# A nanobody against a nuclear transport factor 2 family protein

The surface covered by this nanobody ran across several helices, over the loops beside them and onto neighbouring strands. It belonged to a nuclear transport factor 2 family protein from Pseudomonadota.

Target sequence: MTTTSSSPALQTVERFLEHIFRGETAQAMALVAPQAAFVGARAEGHPRIAFQGRFTGPEGAQRFFTAFGEALEPGEFEITGRFGEGEHAALYGRLRHRSRATGRDFASDWALVCRVRDGQLHFYHFYEDTAALEVALGVAPEAAIAA

Starting nanobody: QVQLQESGGGLVQPGGSLRLSCAASGFTFSRNIMYWVRQAPEKGLEWVSTIFPGGRTTYYKDSVKGRFTVSRDNAKNTLYLQMNSLKPEDAAQYYCAKRKSKSGIGDVGDEDNIYRGQGTQVTVSS

The two are predicted to dock like this:
Amino acid sequence: MTTTSSSPALQTVERFLEHIFRGETAQAMALVAPQAAFVGARAEGHPRIAFQGRFTGPEGAQRFFTAFGEALEPGEFEITGRFGEGEHAALYGRLRHRSRATGRDFASDWALVCRVRDGQLHFYHFYEDTAALEVALGVAPEAAIAA
Amino acid sequence: QVQLQESGGGLVQPGGSLRLSCAASGFTFSRNIMYWVRQAPEKGLEWVSTIFPGGRTTYYKDSVKGRFTVSRDNAKNTLYLQMNSLKPEDAAQYYCAKRKSKSGIGDVGDEDNIYRGQGTQVTVSS
């Protein structure tokens, strides 16, 4: 394998995100491998946060983003760093959204770790501050808040 | 009753400039992602630009990057598209748009998924 001056994996992830933000859903899903794993924060999920947990393939990815949009009003999403090597890519930054259920702001650093093969996403794991998210959505355990 | 009204189109020569405006009402403009889409004769709707509620996050179709600038004035409920260095391939009916669904899923190039106005015509002739 020869080294290149650019990262095809990072380019694929950036194209996927651009399709999402451009409102090009079909083109975004075409970049998702049939058995791709999309993971929202914790793989075991949360019983009251529909966009956490594991989602499979293009249909799963659509459910992931649908659930996000139903829970949060998008506000700001900033990529502050990105890199790729081989089949791996990572991006990170800051976001601020508004909870539809509570009206509260949700601000978080975020990270995205992906694996790409043959120009398609095979793994997509989005990380954020889940404690702040649970408070913002009004689903945090009462004992954890009171402590 | 979402209402969107585009204006500012016209006839320009290649290399010319136009500034499109879109007046919005019937929804909370400042909390919505807004889009510009366009339609050339006998073609489907084509996405051009996206702008997030705060006005800081923007995206552009590759063929218009560096030539078009989307902006918004949330106090006036108005969306703008500054178009510079216009080319014949930019000629189209231009629409501002918002999604019907809260989910943020569904192509904005499918008019069943968006609210849009009547559009404003941009014509580029040599």
């Amino acid at each position: 394998m020869t080294t290149t001056s650019s990262s095809p994996a990072l380019q694929t992830v950036e194209r996927f995100l651009e399709h999402i933000f451009r409102g090009e859903t079909a083109q975004a899903m075409a970049l998702v491998a049939p058995q791709a794993a999309f993971v929202g924060a914790r793989a075991e999920g949360h019983p009251r946060i529909a966009f956490q947990g594991r989602f499979t393939g293009p249909e799963g990815a659509q459910r992931f983003f649908t659930a996000f949009g139903e829970a949060l009003e998008p506000g700001e999403f900033e990529i502050t760093g990105r890199f790729g090597e081989g089949e791996h890519a990572a991006l990170y930054g800051r976001l601020r959204h508004r909870s539809r259920a509570t009206g509260r702001d949700f601000a978080s650093d975020w990270a995205l770790v992906c694996r790409v093969r043959d120009g398609q996403l095979h793994f997509y794991h989005f990380y954020e501050d889940t404690a702040a998210l649970e408070v913002a959505l009004g689903v945090a355990p009462e004992a954890a808040i009171a402590a | 009753q979402v209402q969107l009204q585009e204006s500012g189109g016209g006839l320009v020569q290649p290399g010319g400039s136009l500034r499109l405006s879109c007046a919005a009402s019937g929804f909370t403009f400042s909390r919505n992602i807004m889009y510009w889409v366009r339609q050339a004769p006998e073609k489907g709707l084509e996405w051009v630009s996206t702008i997030f509620p705060g006005g800081r996050t923007t995206y552009y179709k590759d063929s218009v990057k560096g030539r078009f600038t989307v902006s918004r004035d949330n106090a006036k409920n108005t969306l703008y598209l500054q178009m510079n260095s216009l080319k014949p391939e930019d000629a189209a009916q231009y629409y501002c748009a918002k999604r019907k669904s809260k989910s943020g899923i569904g192509d904005v190039g499918d008019e069943d998924n968006i609210y849009r106005g009547q559009g404003t015509q941009v014509t580029v002739s040599s």

All structures and binding effects were computed, not measured. Residues were numbered sequentially along each chain, without an antibody numbering scheme. Each variant was made from the best design so far, the incumbent, which at first was the starting nanobody.

1. Ile105Gln, compared with the incumbent, was predicted to reduce affinity. In the binder's third variable loop, CDR3, isoleucine had rested against target Thr25, Phe65 and Thr66. Glutamine exchanged that packing for a hydrogen bond to Thr66, and binder Gly106 lost its backbone bond to target Thr25. The new bond apparently could not repay those losses.

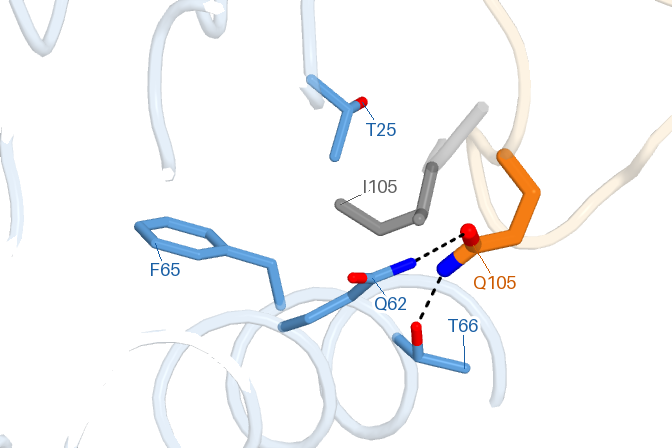
Ile105Gln beside target Thr25, Gln62, Phe65 and Thr66, with the old side chain gray, the new one orange and target residues blue. The close-ups each come from a single predicted structure, whose polar contacts are dashed; a bond that most other predictions lack is treated as absent in the text.

2. Next to the incumbent, the Arg56Lys variant was predicted to bind about equally well. This CDR2 arginine had only grazed target Glu76, whereas lysine formed a backbone hydrogen bond to it. Both side chains are long and positive, which may explain the tie. Arginine stayed.

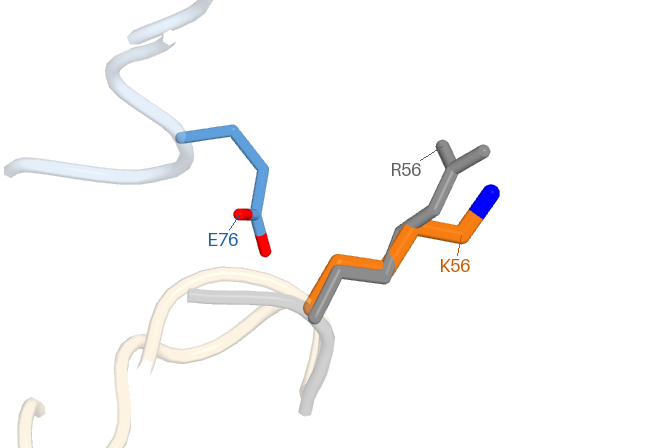
Arg56Lys beside target Glu76.

3. When Tyr59Thr/Ser103Asp was introduced, modelled binding weakened. In CDR2, threonine scarcely reached target Phe21, where tyrosine had packed. In CDR3, serine's contact with target Thr66 gave way to a negative charge near target Glu70. Lost aromatic packing, charge repulsion or both could have been responsible.

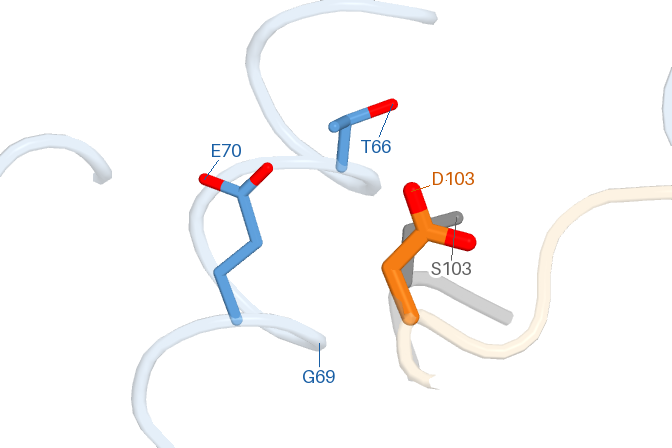
Ser103Asp with target Thr66, Gly69 and Glu70.

4. For Arg31Asp/Phe52Leu, the computed verdict was strongly detrimental. In CDR1, aspartate replaced a like-charge encounter with target Arg98 by a salt bridge and touched target Glu73. In CDR2, leucine contacted target Gly75 and Glu76 but lost phenylalanine's contact with Phe21. That loss seemed the likelier culprit, although neither mutation was tested alone.

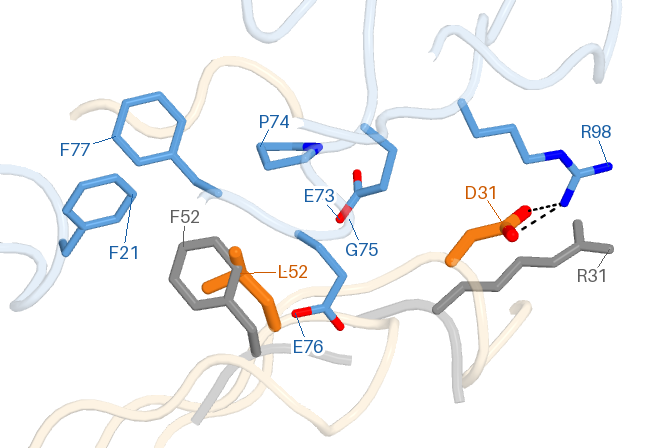
Phe52Leu and Arg31Asp with target Phe21, Glu73, Gly75, Glu76 and Arg98.

5. Following Tyr59Gly, the nanobody was expected to bind more weakly. Glycine left nothing to lie against target Phe21, and farther away, binder Asp107 lost its hydrogen bonds to the target backbone. Both variants lacking this tyrosine had now fallen behind, suggesting that its ring helped seat the binder.

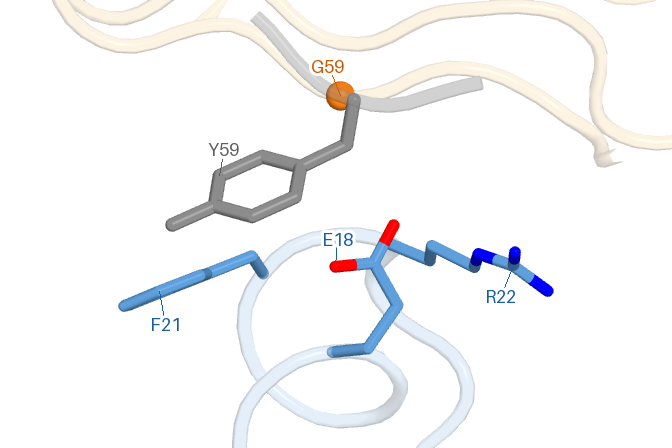
Tyr59Gly with target Glu18, Phe21 and Arg22.

6. The Val108Ser variant was a far worse predicted binder than the incumbent. This CDR3 valine had both nestled against target Gly23 and joined it in a hydrogen bond between backbones. With the smaller, polar serine, the binder could not be placed reliably, so there were no new contacts to interpret.

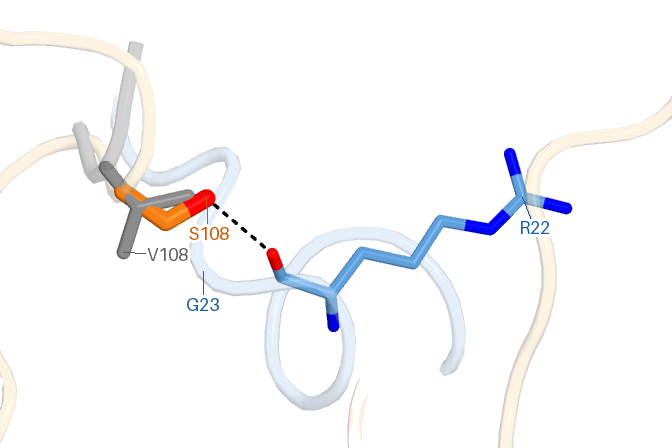
Val108Ser with target Arg22 and Gly23.

7. Val108Thr was predicted to lower affinity relative to the incumbent. Threonine has nearly valine's shape, with a hydroxyl in place of a methyl group. It kept the backbone bond to target Gly23 but lost the packing, which suggested that the nonpolar contact mattered in itself.

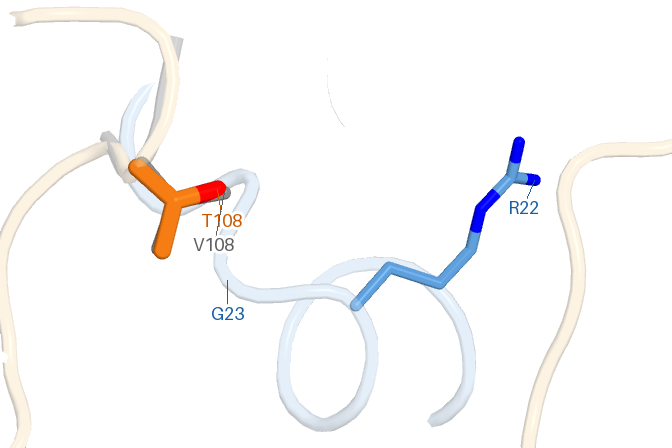
Val108Thr with target Arg22 and Gly23.

8. Beside the incumbent, Thr57Tyr/Arg99Asn bound far worse in the prediction. In CDR2, threonine had brushed target Phe77, while tyrosine leaned on Glu78. In CDR3, asparagine gave up arginine's faint contacts with target Gly23 and Thr25, and binder Val108 also stopped packing against Gly23. The blame could not be divided between the mutations.

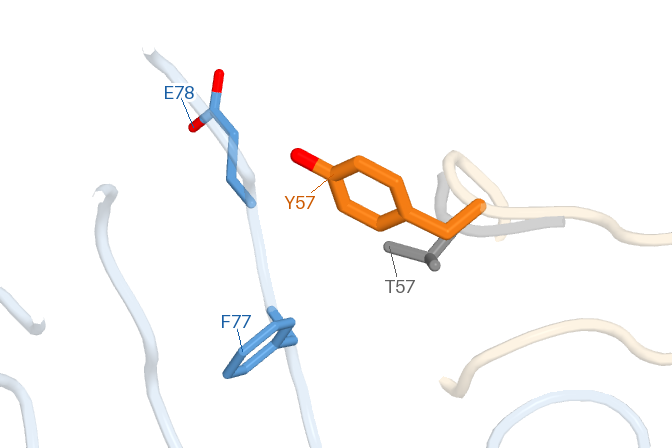
Thr57Tyr with target Phe77 and Glu78.

9. When Ile105Asn entered the incumbent, predicted binding was weakened. Asparagine touched target Thr66 and hydrogen-bonded to it, but lacked isoleucine's contacts with Thr25 and Phe65. As with glutamine, an amide seemed a poor substitute for a hydrocarbon beside the target's aromatic ring.

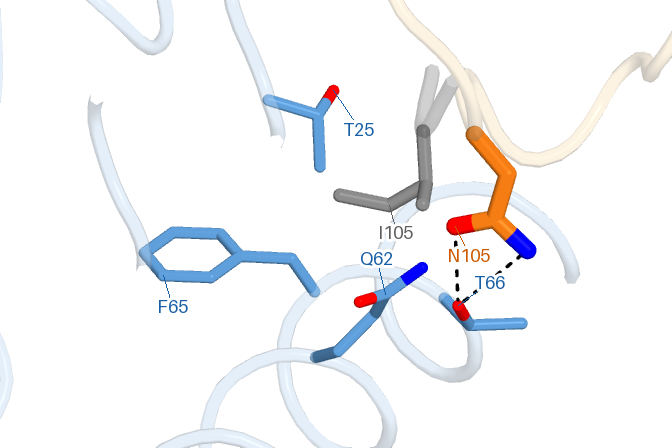
Ile105Asn with target Thr25, Gln62, Phe65 and Thr66.

10. The computed verdict on Lys102Gly was detrimental. This CDR3 lysine had lain against target Arg100, whereas glycine made no lasting contact, and binder Ser103 and Ile105 both stopped packing against target Thr66. Removing the long side chain may have loosened the loop as well as costing a contact.

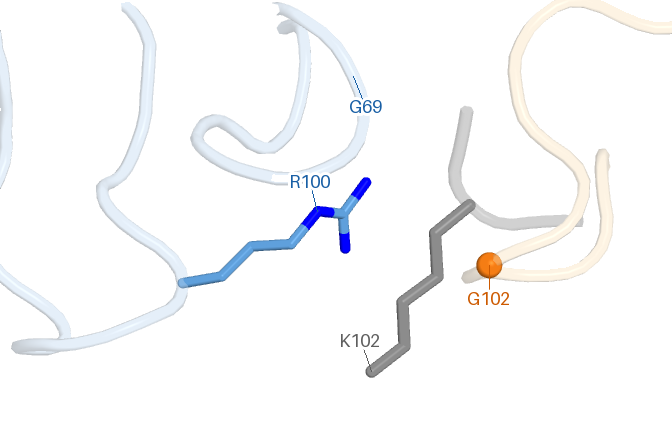
Lys102Gly with target Gly69 and Arg100.

11. Following Asp107Val, the nanobody was predicted to bind much more weakly. This CDR3 aspartate had touched target Glu24 and hydrogen-bonded to the backbone of Thr25 and Ala26. Those residues begin a helix, where exposed backbone NH groups suit a carboxylate. Valine's side chain, unable to accept such bonds, merely skimmed target Gly23 and Thr25, which probably explained the large drop.

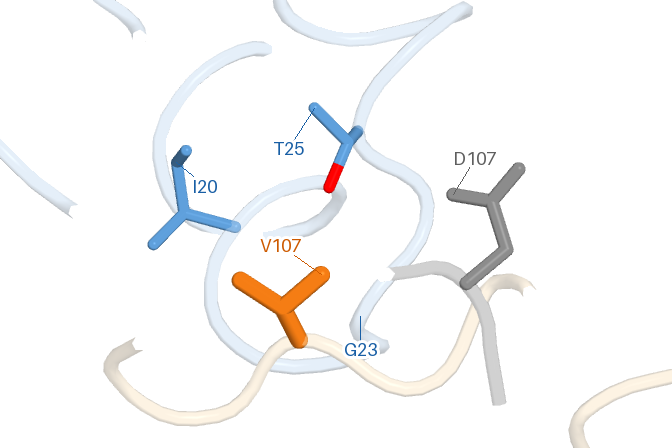
Asp107Val with target Ile20, Gly23 and Thr25, the old binder superimposed on the new pose.

12. Pro53Thr/Val108Gln made a worse modelled binder than the incumbent. In CDR2, threonine turned proline's light touch on target Gly75 into packing and a bond between backbones. Glutamine, however, lost valine's hold on target Gly23, and binder Trp47 and Thr50 lost their bonds to the backbone of target Arg22 and Phe21. Those losses apparently outweighed any gain.

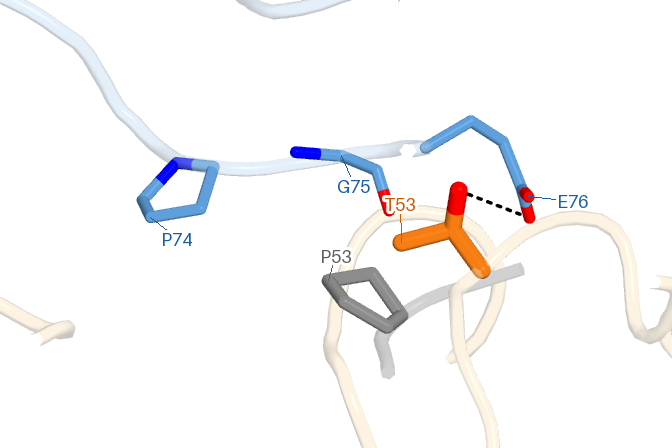
Pro53Thr with target Pro74, Gly75 and Glu76.

13. Gly104Leu, compared with the incumbent, was predicted to enhance affinity greatly. This CDR3 glycine had made no stable contact, but leucine reached target Ile20, Phe21 and Phe68. Covering that hydrophobic patch was the likely source of the gain. Binder Ser103 also gained a hydrogen bond to target Thr66, while binder Ile105 and Asp107 shed some packing. The variant became the incumbent.

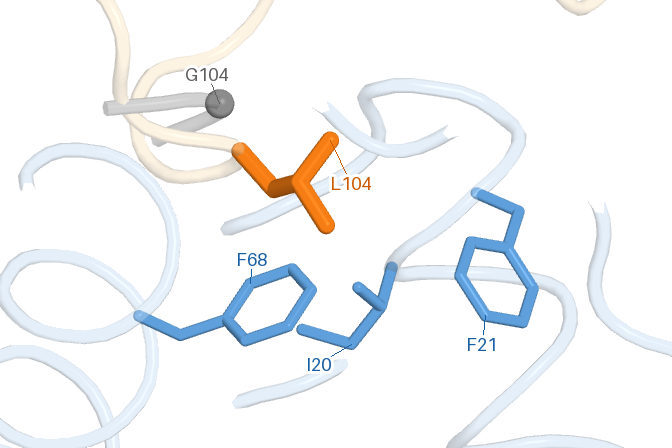
Gly104Leu with target Ile20, Phe21 and Phe68.

14. Next to that incumbent, Arg31His/Gly109Ala was predicted to bind better. Histidine kept arginine's packing against target Glu73 and Arg98, added a hydrogen bond to Glu73 and, being mostly neutral, plausibly eased repulsion from Arg98. Elsewhere, binder Tyr59 gained contact with target Glu18, and binder Leu104 lost target Phe21. CDR3 position 109 had no steady contact before or after, though alanine might have stiffened the loop, so the credit stayed shared. Both mutations were carried forward.

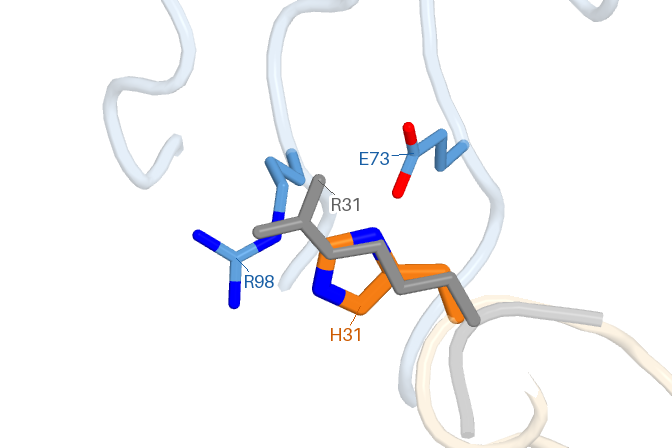
Arg31His with target Glu73 and Arg98.

15. When Arg56His/Ser103Arg was introduced, computed binding was severely weakened. The binder adopted a different pose, with its residue 56 moving from target Glu76 to Ser5. Arginine at 103 lost serine's hydrogen bond and packing with target Thr66. It may have been too bulky there, but either mutation could have caused the shift.

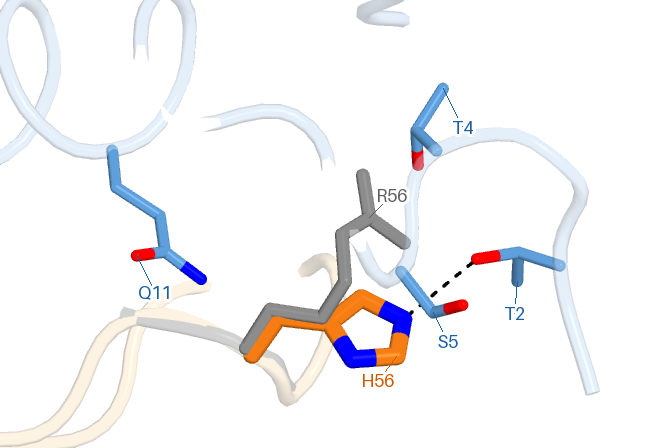
Arg56His with target Thr2, Thr4, Ser5 and Gln11, the old binder superimposed on the new pose.

16. For Lys102Tyr/Asn113Ser, the predicted effect was strongly detrimental. Tyrosine lay against target Arg100 as lysine had, and position 113, also in CDR3, held no steady contact in either form. The contacts did not explain this result.

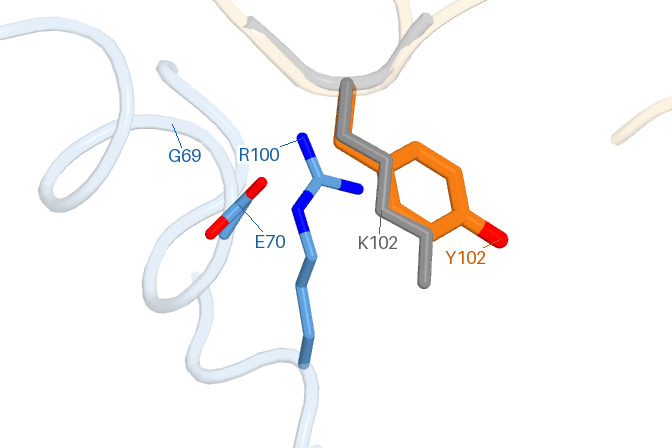
Lys102Tyr with target Gly69, Glu70 and Arg100.

17. Following Thr57Asn, the nanobody was expected to bind more strongly. In the incumbent, threonine already hydrogen-bonded to the backbone of target Phe77. Asparagine kept that bond and also packed against the residue, so its slightly longer polar side chain apparently fitted this strand better. The variant became the incumbent.

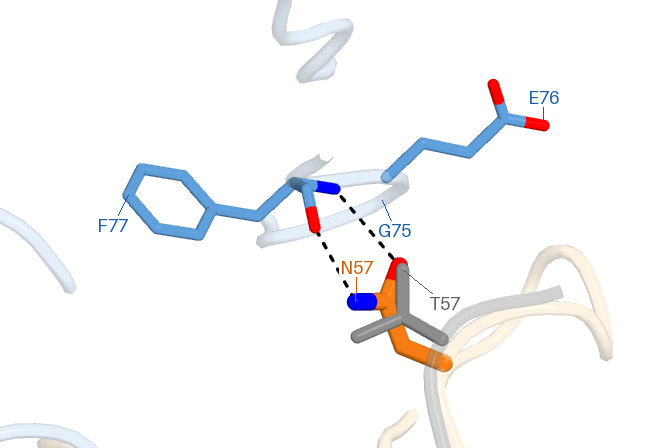
Thr57Asn with target Gly75, Glu76 and Phe77.

18. The Thr50Gln variant was a far worse predicted binder than the incumbent. Glutamine preserved this CDR2 position's bond to the backbone of target Phe21, but binder Trp47 and Ser103 lost their hydrogen bonds to target Arg22 and Thr66. Other contacts appeared along CDR3, suggesting that the longer side chain had nudged the whole interface out of its earlier fit.

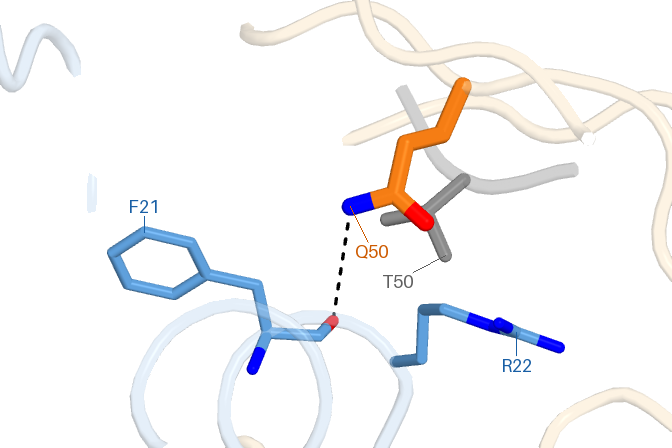
Thr50Gln with target Phe21 and Arg22.

The best design overall was variant 17, which carried Arg31His/Thr57Asn/Gly104Leu/Gly109Ala. It was predicted to bind far better than the starting nanobody, and its interface was modelled with confidence.

Final sequence: QVQLQESGGGLVQPGGSLRLSCAASGFTFSHNIMYWVRQAPEKGLEWVSTIFPGGRNTYYKDSVKGRFTVSRDNAKNTLYLQMNSLKPEDAAQYYCAKRKSKSLIGDVADEDNIYRGQGTQVTVSS

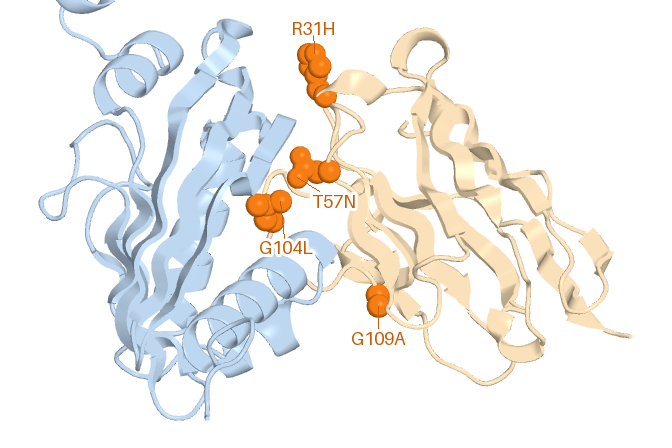
The final complex, with the target pale blue, the binder pale orange and the side chains that differ from the start as orange spheres.

What did this target want from a binder? In CDR3, the predictions favored aliphatic side chains: Leu104 against target Ile20 and Phe68, Ile105 against target Thr25 and Phe65, and Val108 against target Gly23. Around them, they favored Asp107 accepting hydrogen bonds from the start of a target helix, a small polar Ser103 at target Thr66, and the long Lys102 beside target Arg100.

Outside CDR3, the favored design kept the aromatic Phe52 and Tyr59 against target Phe21, while binder Trp47, Thr50 and Asn57 hydrogen-bonded to the target backbone, with short polar side chains preferred at the latter two. Binder His31, tested only together with Ala109, met target Glu73 and Arg98.

The predictions argued against polar replacements at binder positions 105 and 108, glycine at 59 or 102, a nonpolar residue at 107 and a longer one at 50. Across the interface, they favored adding packing while keeping existing backbone bonds, and a new hydrogen bond did not make up for lost nonpolar contact.